# Shaping a minibinder against a Chloroflexota ester cyclase

The target is an ester cyclase, or possibly one domain of it, from an unclassified Chloroflexota bacterium. Its binding site brings together an N-terminal loop, one face of a helix and a nearby strand.

Target sequence: MMPKTNPFKSSSSSETARANHKLWLEHALAENRRELERLVATLHDDCVYEVVPSGLVFTGKDEVRNFYRGLWEGIPDVKLDLLNRIDADDCIVEQSEVYGTMSGALFGFPPSGKPVRFKVVIFFPVRDGKFVGERVYFDAAEIARQVPGAAGQLRLAR

Starting minibinder, 65 residues in three helices: MLEEFIKEVWEEAKSEGIDDKEEVIDEFLVYLSEYVGDEMTPEQFKKAEEIAKKTLEELIKKAKQ

Computed backbone of the complex, before any changes:
């Protein structure tokens, strides 16, 4: 298991990276508290979310709202445990562990009612003080091993 | 328990030379929200934030003495 990094340890000391860090904090707090409008306010209007292992893409704030609704419907008790954050002038990179109960479908996986726990790496490109979007990476096989029948679903991924 | 959490966050900030009170509170709130998720009511979460701010102000005051 990767040890948790001191959240104040900075990979960059620039004023821009610190501002991006604060933007990420607002985004993360809103997300964890499910304050959807506060959350999407951290994004550009032309934002793009990509769930890379599933090939899913959400363009613009309306589709991103649907991304979050889908997340909370798929794993209603979802929590993210921050493991590491890298602050750069044009990007934040988050390493977290996601866990909860997969009661609904999510990211191409069927509902199972089973607990899931998996690591994510999320890239948050930044432009003019707002996130351009999120690019989400995870090991789909890690999830498939935890949910029965999901191996067949992985063969459908492109 | 909250007081111990905010104290730990502040010690982490100090170890990296950070003395921005708002940044410490924001990191604390994200940490708390990861732990509780949406299980706290908005009122409970606001109360936790108020306790953290008061405790942090007291910790900073003591450190300046």

At the outset, the binder's first two helices surround Phe8 in the target's loop. Helix 2 also runs along target Leu25, Ala28 and Leu29 and reaches the strand near Lys79, while helix 3 meets target Arg33.

All structures here are computed models, and each binding outcome is predicted from them rather than measured. Every variant is built on the best design so far, the baseline, and its substitutions are kept only if it scores above that design.

## Glu8Gln + Glu34Gln

Binder Glu8, in helix 1, has no steady partner. Glu34, in helix 2, pairs with target Lys4 and hydrogen-bonds to the Leu82 backbone, but lies near Asp81. What happens when both become neutral?

Prediction: Binding improves in the model, and this variant becomes the baseline. Gln8 stays free, while Gln34 only grazes the target. Relief of repulsion from target Asp81 may outweigh the lost bonds, though neither substitution is tested alone.

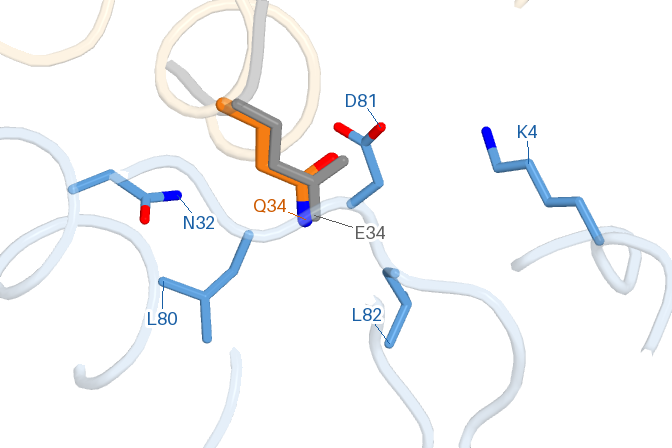
Glu34Gln is shown with the old side chain gray, the new one orange, and target residues including Lys4, Asp81 and Leu82 blue. Each close-up shows one of several predicted models, with close polar atoms joined by dashes; the discussion ignores those that don't recur across predictions.

## Glu16Gln + Glu39Thr

Glu16 in binder helix 1 rests against target Phe8 and Lys9, and Glu39 in a binder loop pairs with target Lys79. Does removing these charges help?

Prediction: The variant scores below the baseline. Gln16 just brushes target Lys9, and Thr39 target Arg33. The lost salt bridge and a looser hold on target Phe8 could both contribute.

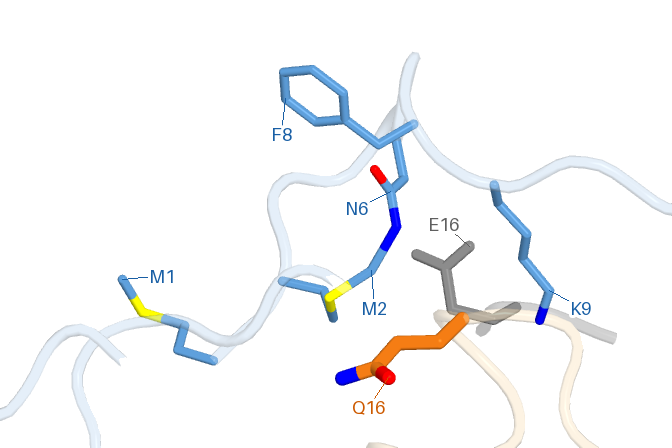
Glu16Gln appears with target Asn6, Phe8 and Lys9.

## Glu16Leu + Glu23Asp

Binder Glu16 and Glu23, the latter in helix 2, both touch target Phe8. What if one turns hydrophobic and the other shortens?

Prediction: This is expected to be a weaker binder. Asp23 pairs with target Lys22, but neither new residue holds Phe8, and hydrogen bonds to target Asn6 disappear. The long glutamates probably supply useful packing.

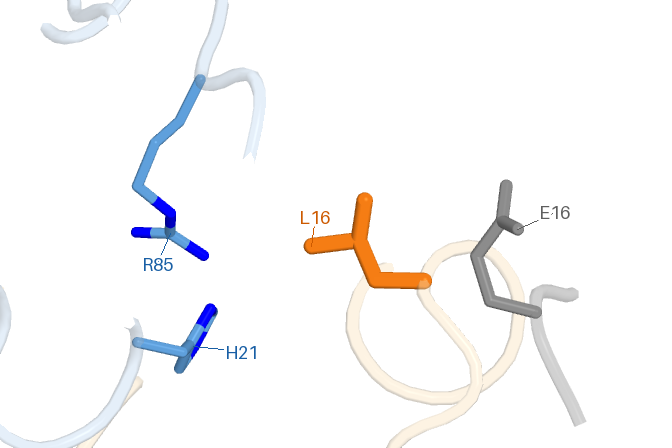
Glu16Leu is drawn with target His21 and Arg85, the old binder overlaid on the new pose.

## Ser15Asn + Ser33Phe

Ser15 in binder helix 1 hydrogen-bonds to target Asn6. Ser33 in helix 2 bonds to target Asn32 and touches Arg33. Do larger side chains suit these spots?

Prediction: The result is a large predicted loss. Asn15 disengages, and Phe33 lies against target Asn32 without the hydrogen bond. Small hydroxyl groups seem to fit these polar partners better.

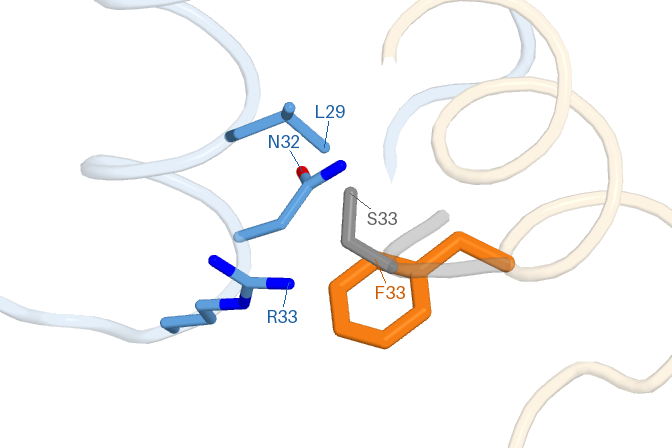
Ser33Phe is shown beside target Leu29, Asn32 and Arg33.

## Glu12Arg + Asp38Glu

Glu12 in binder helix 1 contacts target Asn6 and Phe8, while the binder's loop residue Asp38 pairs with target Arg34. How do a reversed charge and a longer acid fare?

Prediction: Predicted affinity decreases. Arg12 adds contacts with target Met2, Pro3 and Thr5, but Glu38 has no steady partner, and the binder loop loses its backbone bonds to target Arg33. Those losses may outweigh the additions.

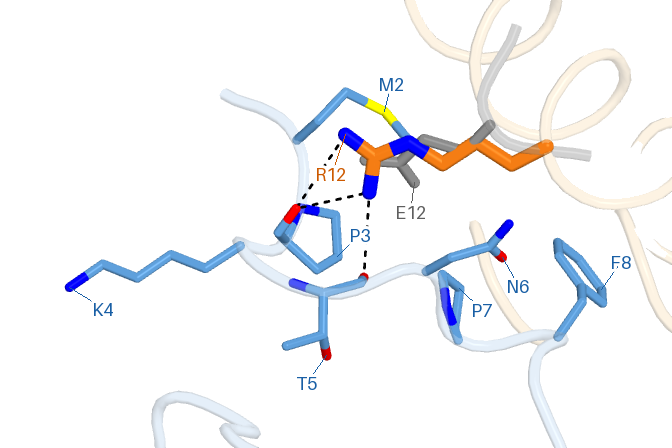
Glu12Arg appears with the target loop from Met2 to Phe8.

## Val30Tyr + Gly37Asp

Val30 in binder helix 2 sits on target Leu25, and Gly37 in the following loop bonds through its backbone to target Arg33. Is there room for more at each?

Prediction: The pair is predicted to diminish binding. Tyr30 also reaches target Trp24 and Ala28, but Asp37 lets go, and binder Glu27 loses its polar bonds. The ring may displace the helix, or the loop may need glycine's flexibility.

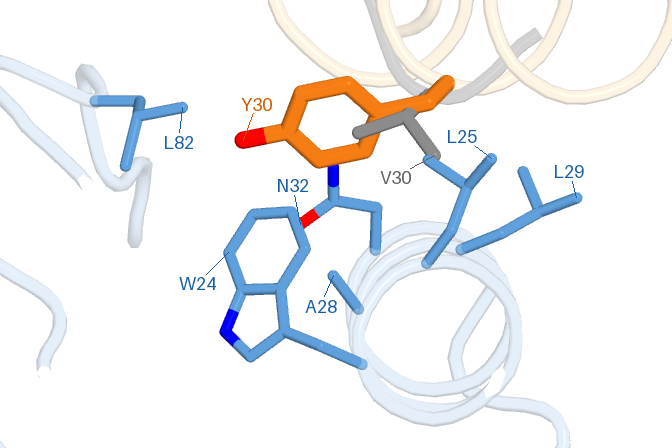
Val30Tyr is drawn among target Trp24, Leu25, Ala28 and Leu29.

## Pro42Leu + Phe45Tyr

In binder helix 3, Pro42 grazes target Arg33, and Phe45 leans on target Leu29 and Arg33. What follows from replacing the proline and adding a hydroxyl to the aromatic ring?

Prediction: The variant scores far below the baseline. It cannot be placed reliably on the target, so contacts offer no explanation.

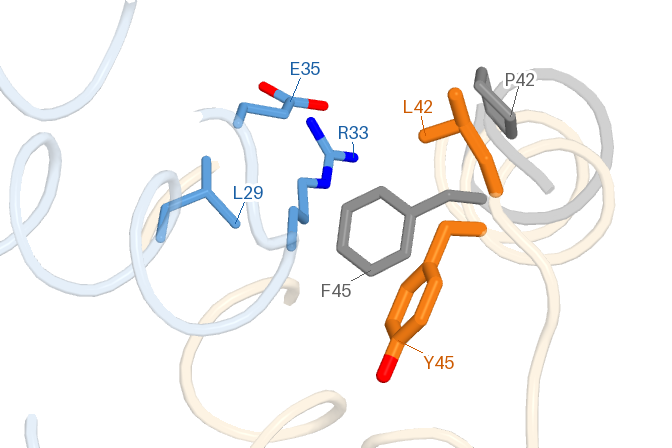
Pro42Leu and Phe45Tyr appear with target Leu29, Arg33 and Glu35.

## Val30Ala + Tyr35Phe

Along binder helix 2, Val30 meets target Leu25, and Tyr35 lightly touches target Lys79. What does trimming both do?

Prediction: Predicted affinity decreases sharply, and the binding arrangement is uncertain. Alanine might leave a gap against the target helix, but that is conjecture.

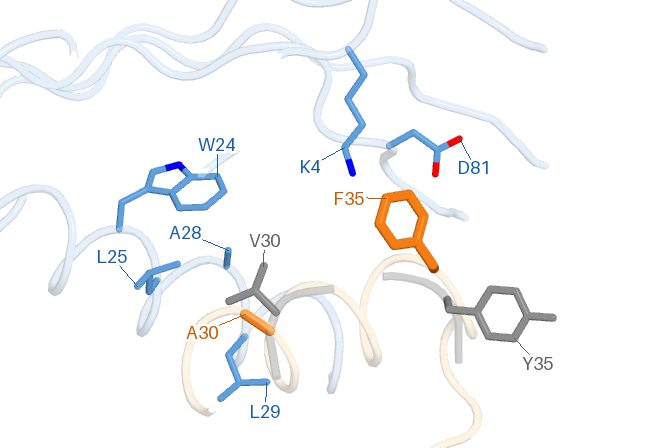
Val30Ala and Tyr35Phe are overlaid on the earlier pose, with target Lys4, Leu25, Leu29 and Asp81.

## Ile18Leu + Glu23Arg

Ile18, in the binder's first loop, joins Glu23 against target Phe8. How does the site take a shifted branch and a positive charge?

Prediction: A much weaker binder is expected, with no dependable model of its contacts. Arginine could be repelled by target Arg18 and Lys22, and leucine could fit Phe8 differently.

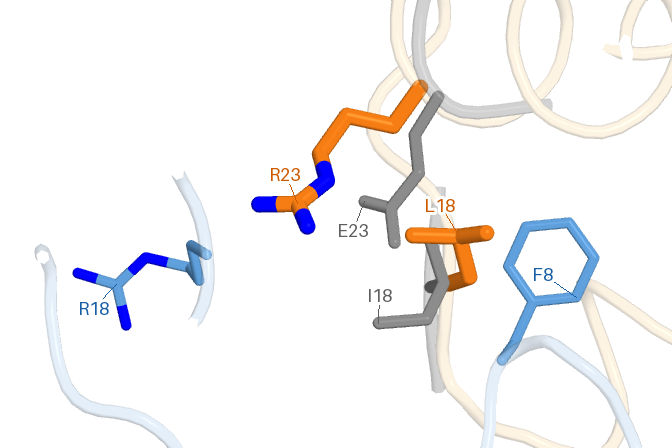
Ile18Leu and Glu23Arg are superimposed on the earlier pose beside target Phe8 and Arg18.

## Asp26Leu + Glu27Gln

In binder helix 2, Asp26 scarcely reaches target Leu25. Glu27 touches target Phe8 and Leu25, hydrogen-bonds to His21 and pairs with Arg85. What comes of giving up both acids?

Prediction: The substitutions are predicted to boost binding, and both enter the baseline. Leu26 lies against target Leu25 and Glu26, while Gln27 loses the polar bonds but nestles against target Pro7, Phe8 and Leu25. Better hydrophobic cover and less negative charge near target Glu26 are plausible reasons.

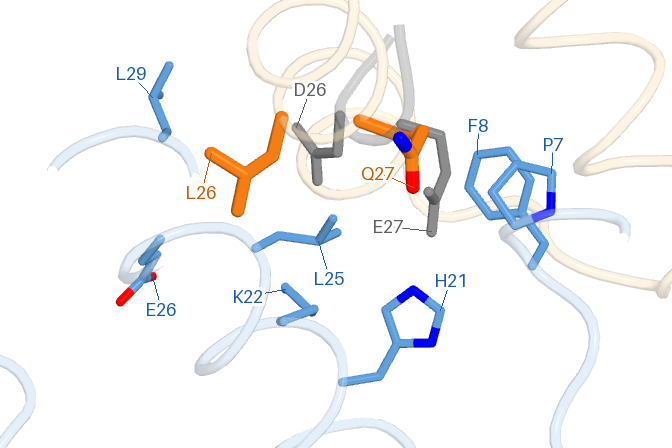
Asp26Leu and Glu27Gln are shown with target Pro7, Phe8, His21, Leu25 and Glu26.

## Leu26Pro + Phe45Thr

Binder Leu26 now covers target Leu25 and Glu26, and binder Phe45 rests on target Arg33. How do proline and threonine compare?

Prediction: They bring a large predicted loss. Pro26 retains only target Leu25, and Thr45 loses steady contact. Proline probably strains helix 2, while threonine lacks the ring's reach.

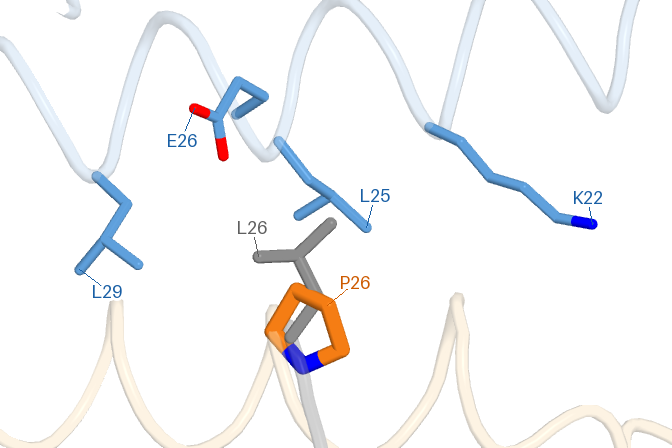
Leu26Pro appears beside target Lys22, Leu25, Glu26 and Leu29.

## Ile18Asp + Leu26Ile

Binder Ile18 touches target Phe8 and Arg18, while Leu26 spans target Leu25 and Glu26. What about an acid at the first position and an isomer at the second?

Prediction: This variant falls far below the baseline. Asp18 disengages, Ile26 loses target Glu26, and helix 1 sheds contacts with the target loop. A charge likely suits the surroundings of target Phe8 poorly, and isoleucine's branching may add to the cost.

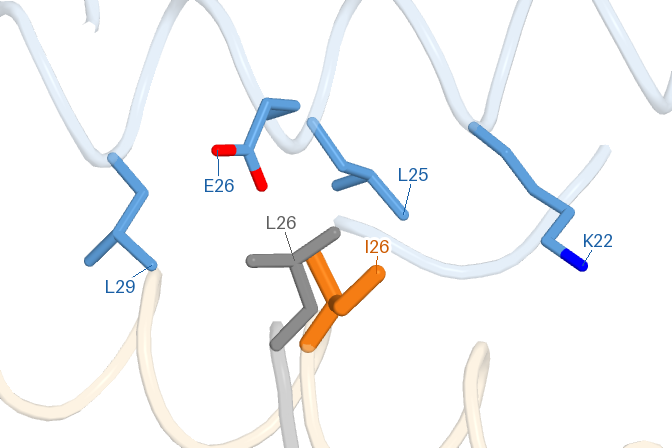
Leu26Ile is drawn with target Lys22, Leu25, Glu26 and Leu29.

## Glu22Ala + Leu29Tyr

In binder helix 2, Glu22 pairs with target Lys22, and Leu29 meets the target's own Leu29. What if the first shrinks and the second grows?

Prediction: Binding is predicted to diminish greatly, and no trustworthy placement emerges. Alanine cannot form the salt bridge and tyrosine may crowd its partner, but the cause remains open.

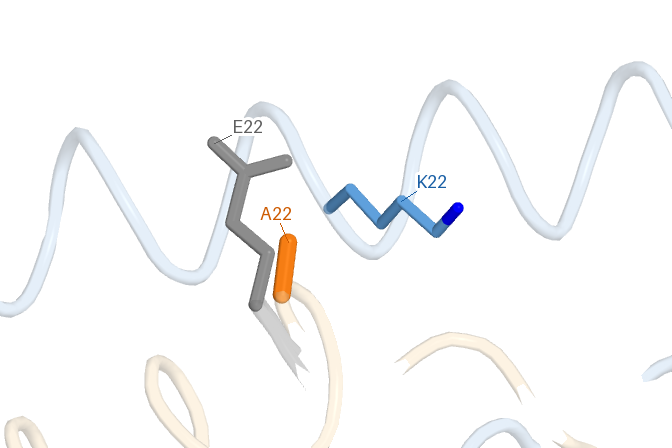
Glu22Ala is shown with target Lys22.

## Gln27Asn + Gln34Ile

Binder Gln27 contacts target Pro7, Phe8 and Leu25. Gln34 now has backbone-mediated hydrogen bonds with target Lys79 and Leu80. How do a shorter amide and a hydrophobic residue serve here?

Prediction: The expected result is a weaker binder. Asn27 no longer reaches target Pro7, and Ile34 merely skims the strand. Glutamine's length may matter at one position and its polarity at the other.

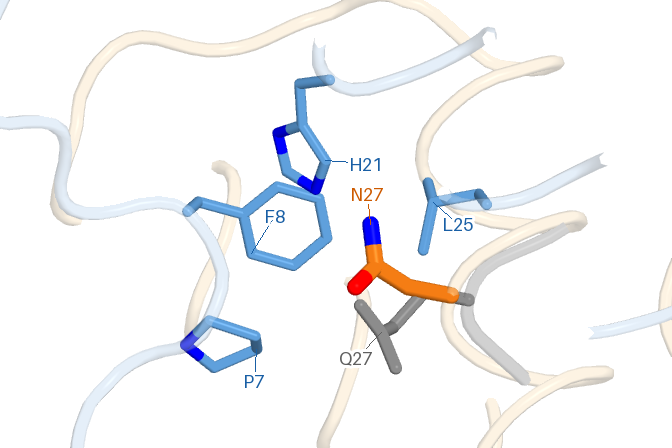
Gln27Asn appears among target Pro7, Phe8, His21 and Leu25.

## Glu12Leu + Tyr31Met

Binder Glu12 touches target Pro7 and Phe8 and bonds through its backbone to Asn6. Tyr31, in helix 2, also touches target Pro7. What do two nonpolar replacements do?

Prediction: Predicted affinity increases, and both are carried forward. Leu12 keeps the backbone bond and spreads across target Met2, Pro3, Asn6, Pro7 and Phe8, while Met31 meets target Met2 and Pro3. Together they appear to give the loop a hydrophobic resting surface.

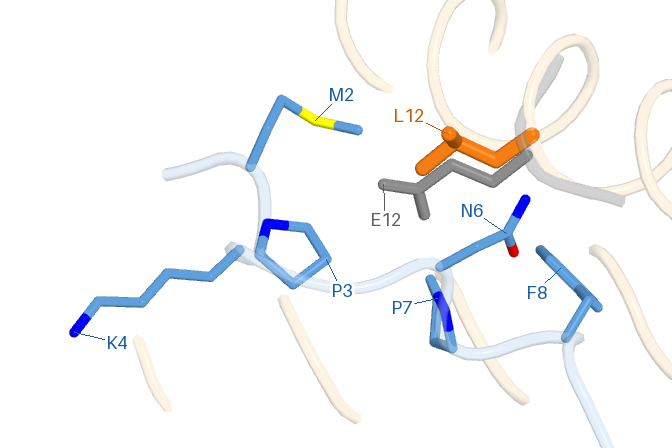
Glu12Leu is drawn with target Met2, Pro3, Asn6, Pro7 and Phe8.

## Ala13Phe + Tyr35Trp

Ala13 in binder helix 1 abuts target Phe8, and binder Tyr35 now touches target Met1. What does added aromatic bulk bring?

Prediction: The variant scores far below the baseline. Trp35 engages target Met1 and Met2, but Phe13 meets target Asn6 instead of Phe8, which binder Val9 also loses. The new ring at position 13 may take space that target Phe8 needs.

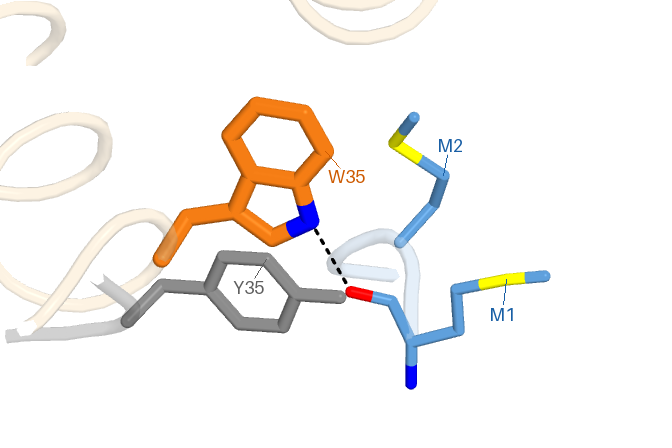
Tyr35Trp is shown beside target Met1 and Met2.

## Val9Phe + Leu26Val

Val9 in binder helix 1 touches target Phe8, and Leu26 still covers target Leu25 and Glu26. What happens if one is enlarged and the other shortened?

Prediction: A large predicted loss follows. Phe9 reaches target Met2 and Pro3 as binder Leu12 loses them, while Val26 keeps the same partners. Contacts explain little here, though competition for the loop and valine's lower helix preference are possible causes.

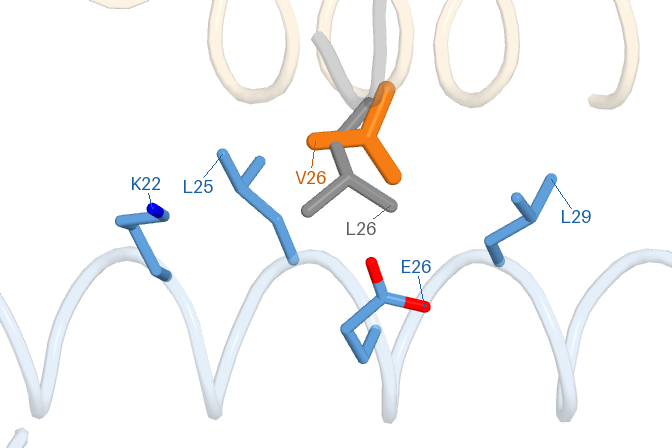
Leu26Val appears with target Lys22, Leu25, Glu26 and Leu29.

## What this target wants from a binder

The best design carries Glu8Gln + Glu12Leu + Asp26Leu + Glu27Gln + Tyr31Met + Glu34Gln. It scores far above the start, and its interface is modeled with confidence.

Final sequence: MLEEFIKQVWELAKSEGIDDKEEVILQFLVMLSQYVGDEMTPEQFKKAEEIAKKTLEELIKKAKQ

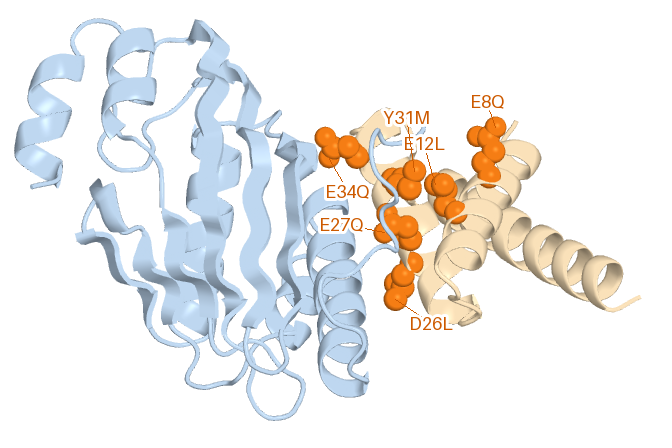
The final complex shows the target in pale blue and the binder in pale orange, with side chains that differ from the start as orange spheres.

Because substitutions come in pairs, the preferences of single positions are inferences. The predictions favor a close enclosure of target Phe8 by binder Val9, Leu12, a small Ala13, Ile18 and Val24, edged by the long side chains of Glu16, Glu23 and Gln27. Nonpolar residues at binder positions 12 and 31 extend that surface to target Met2 and Pro3.

Along the target helix, they favor hydrophobic packing from binder Leu26, Leu29, Val30 and Phe45, with acids facing target Arg18 and Lys22. Serines at binder positions 15 and 33 supply hydrogen bonds to the target's asparagines, and a neutral, polar Gln34 suits the strand near target Asp81.

They disfavor variants that put aromatic bulk at binder positions 9, 13, 29, 30 or 33, an acid at 18, a positive charge at 23, or proline or a beta-branched residue at 26. Above all, the predictions favor adding contacts while keeping the enclosure of target Phe8 intact.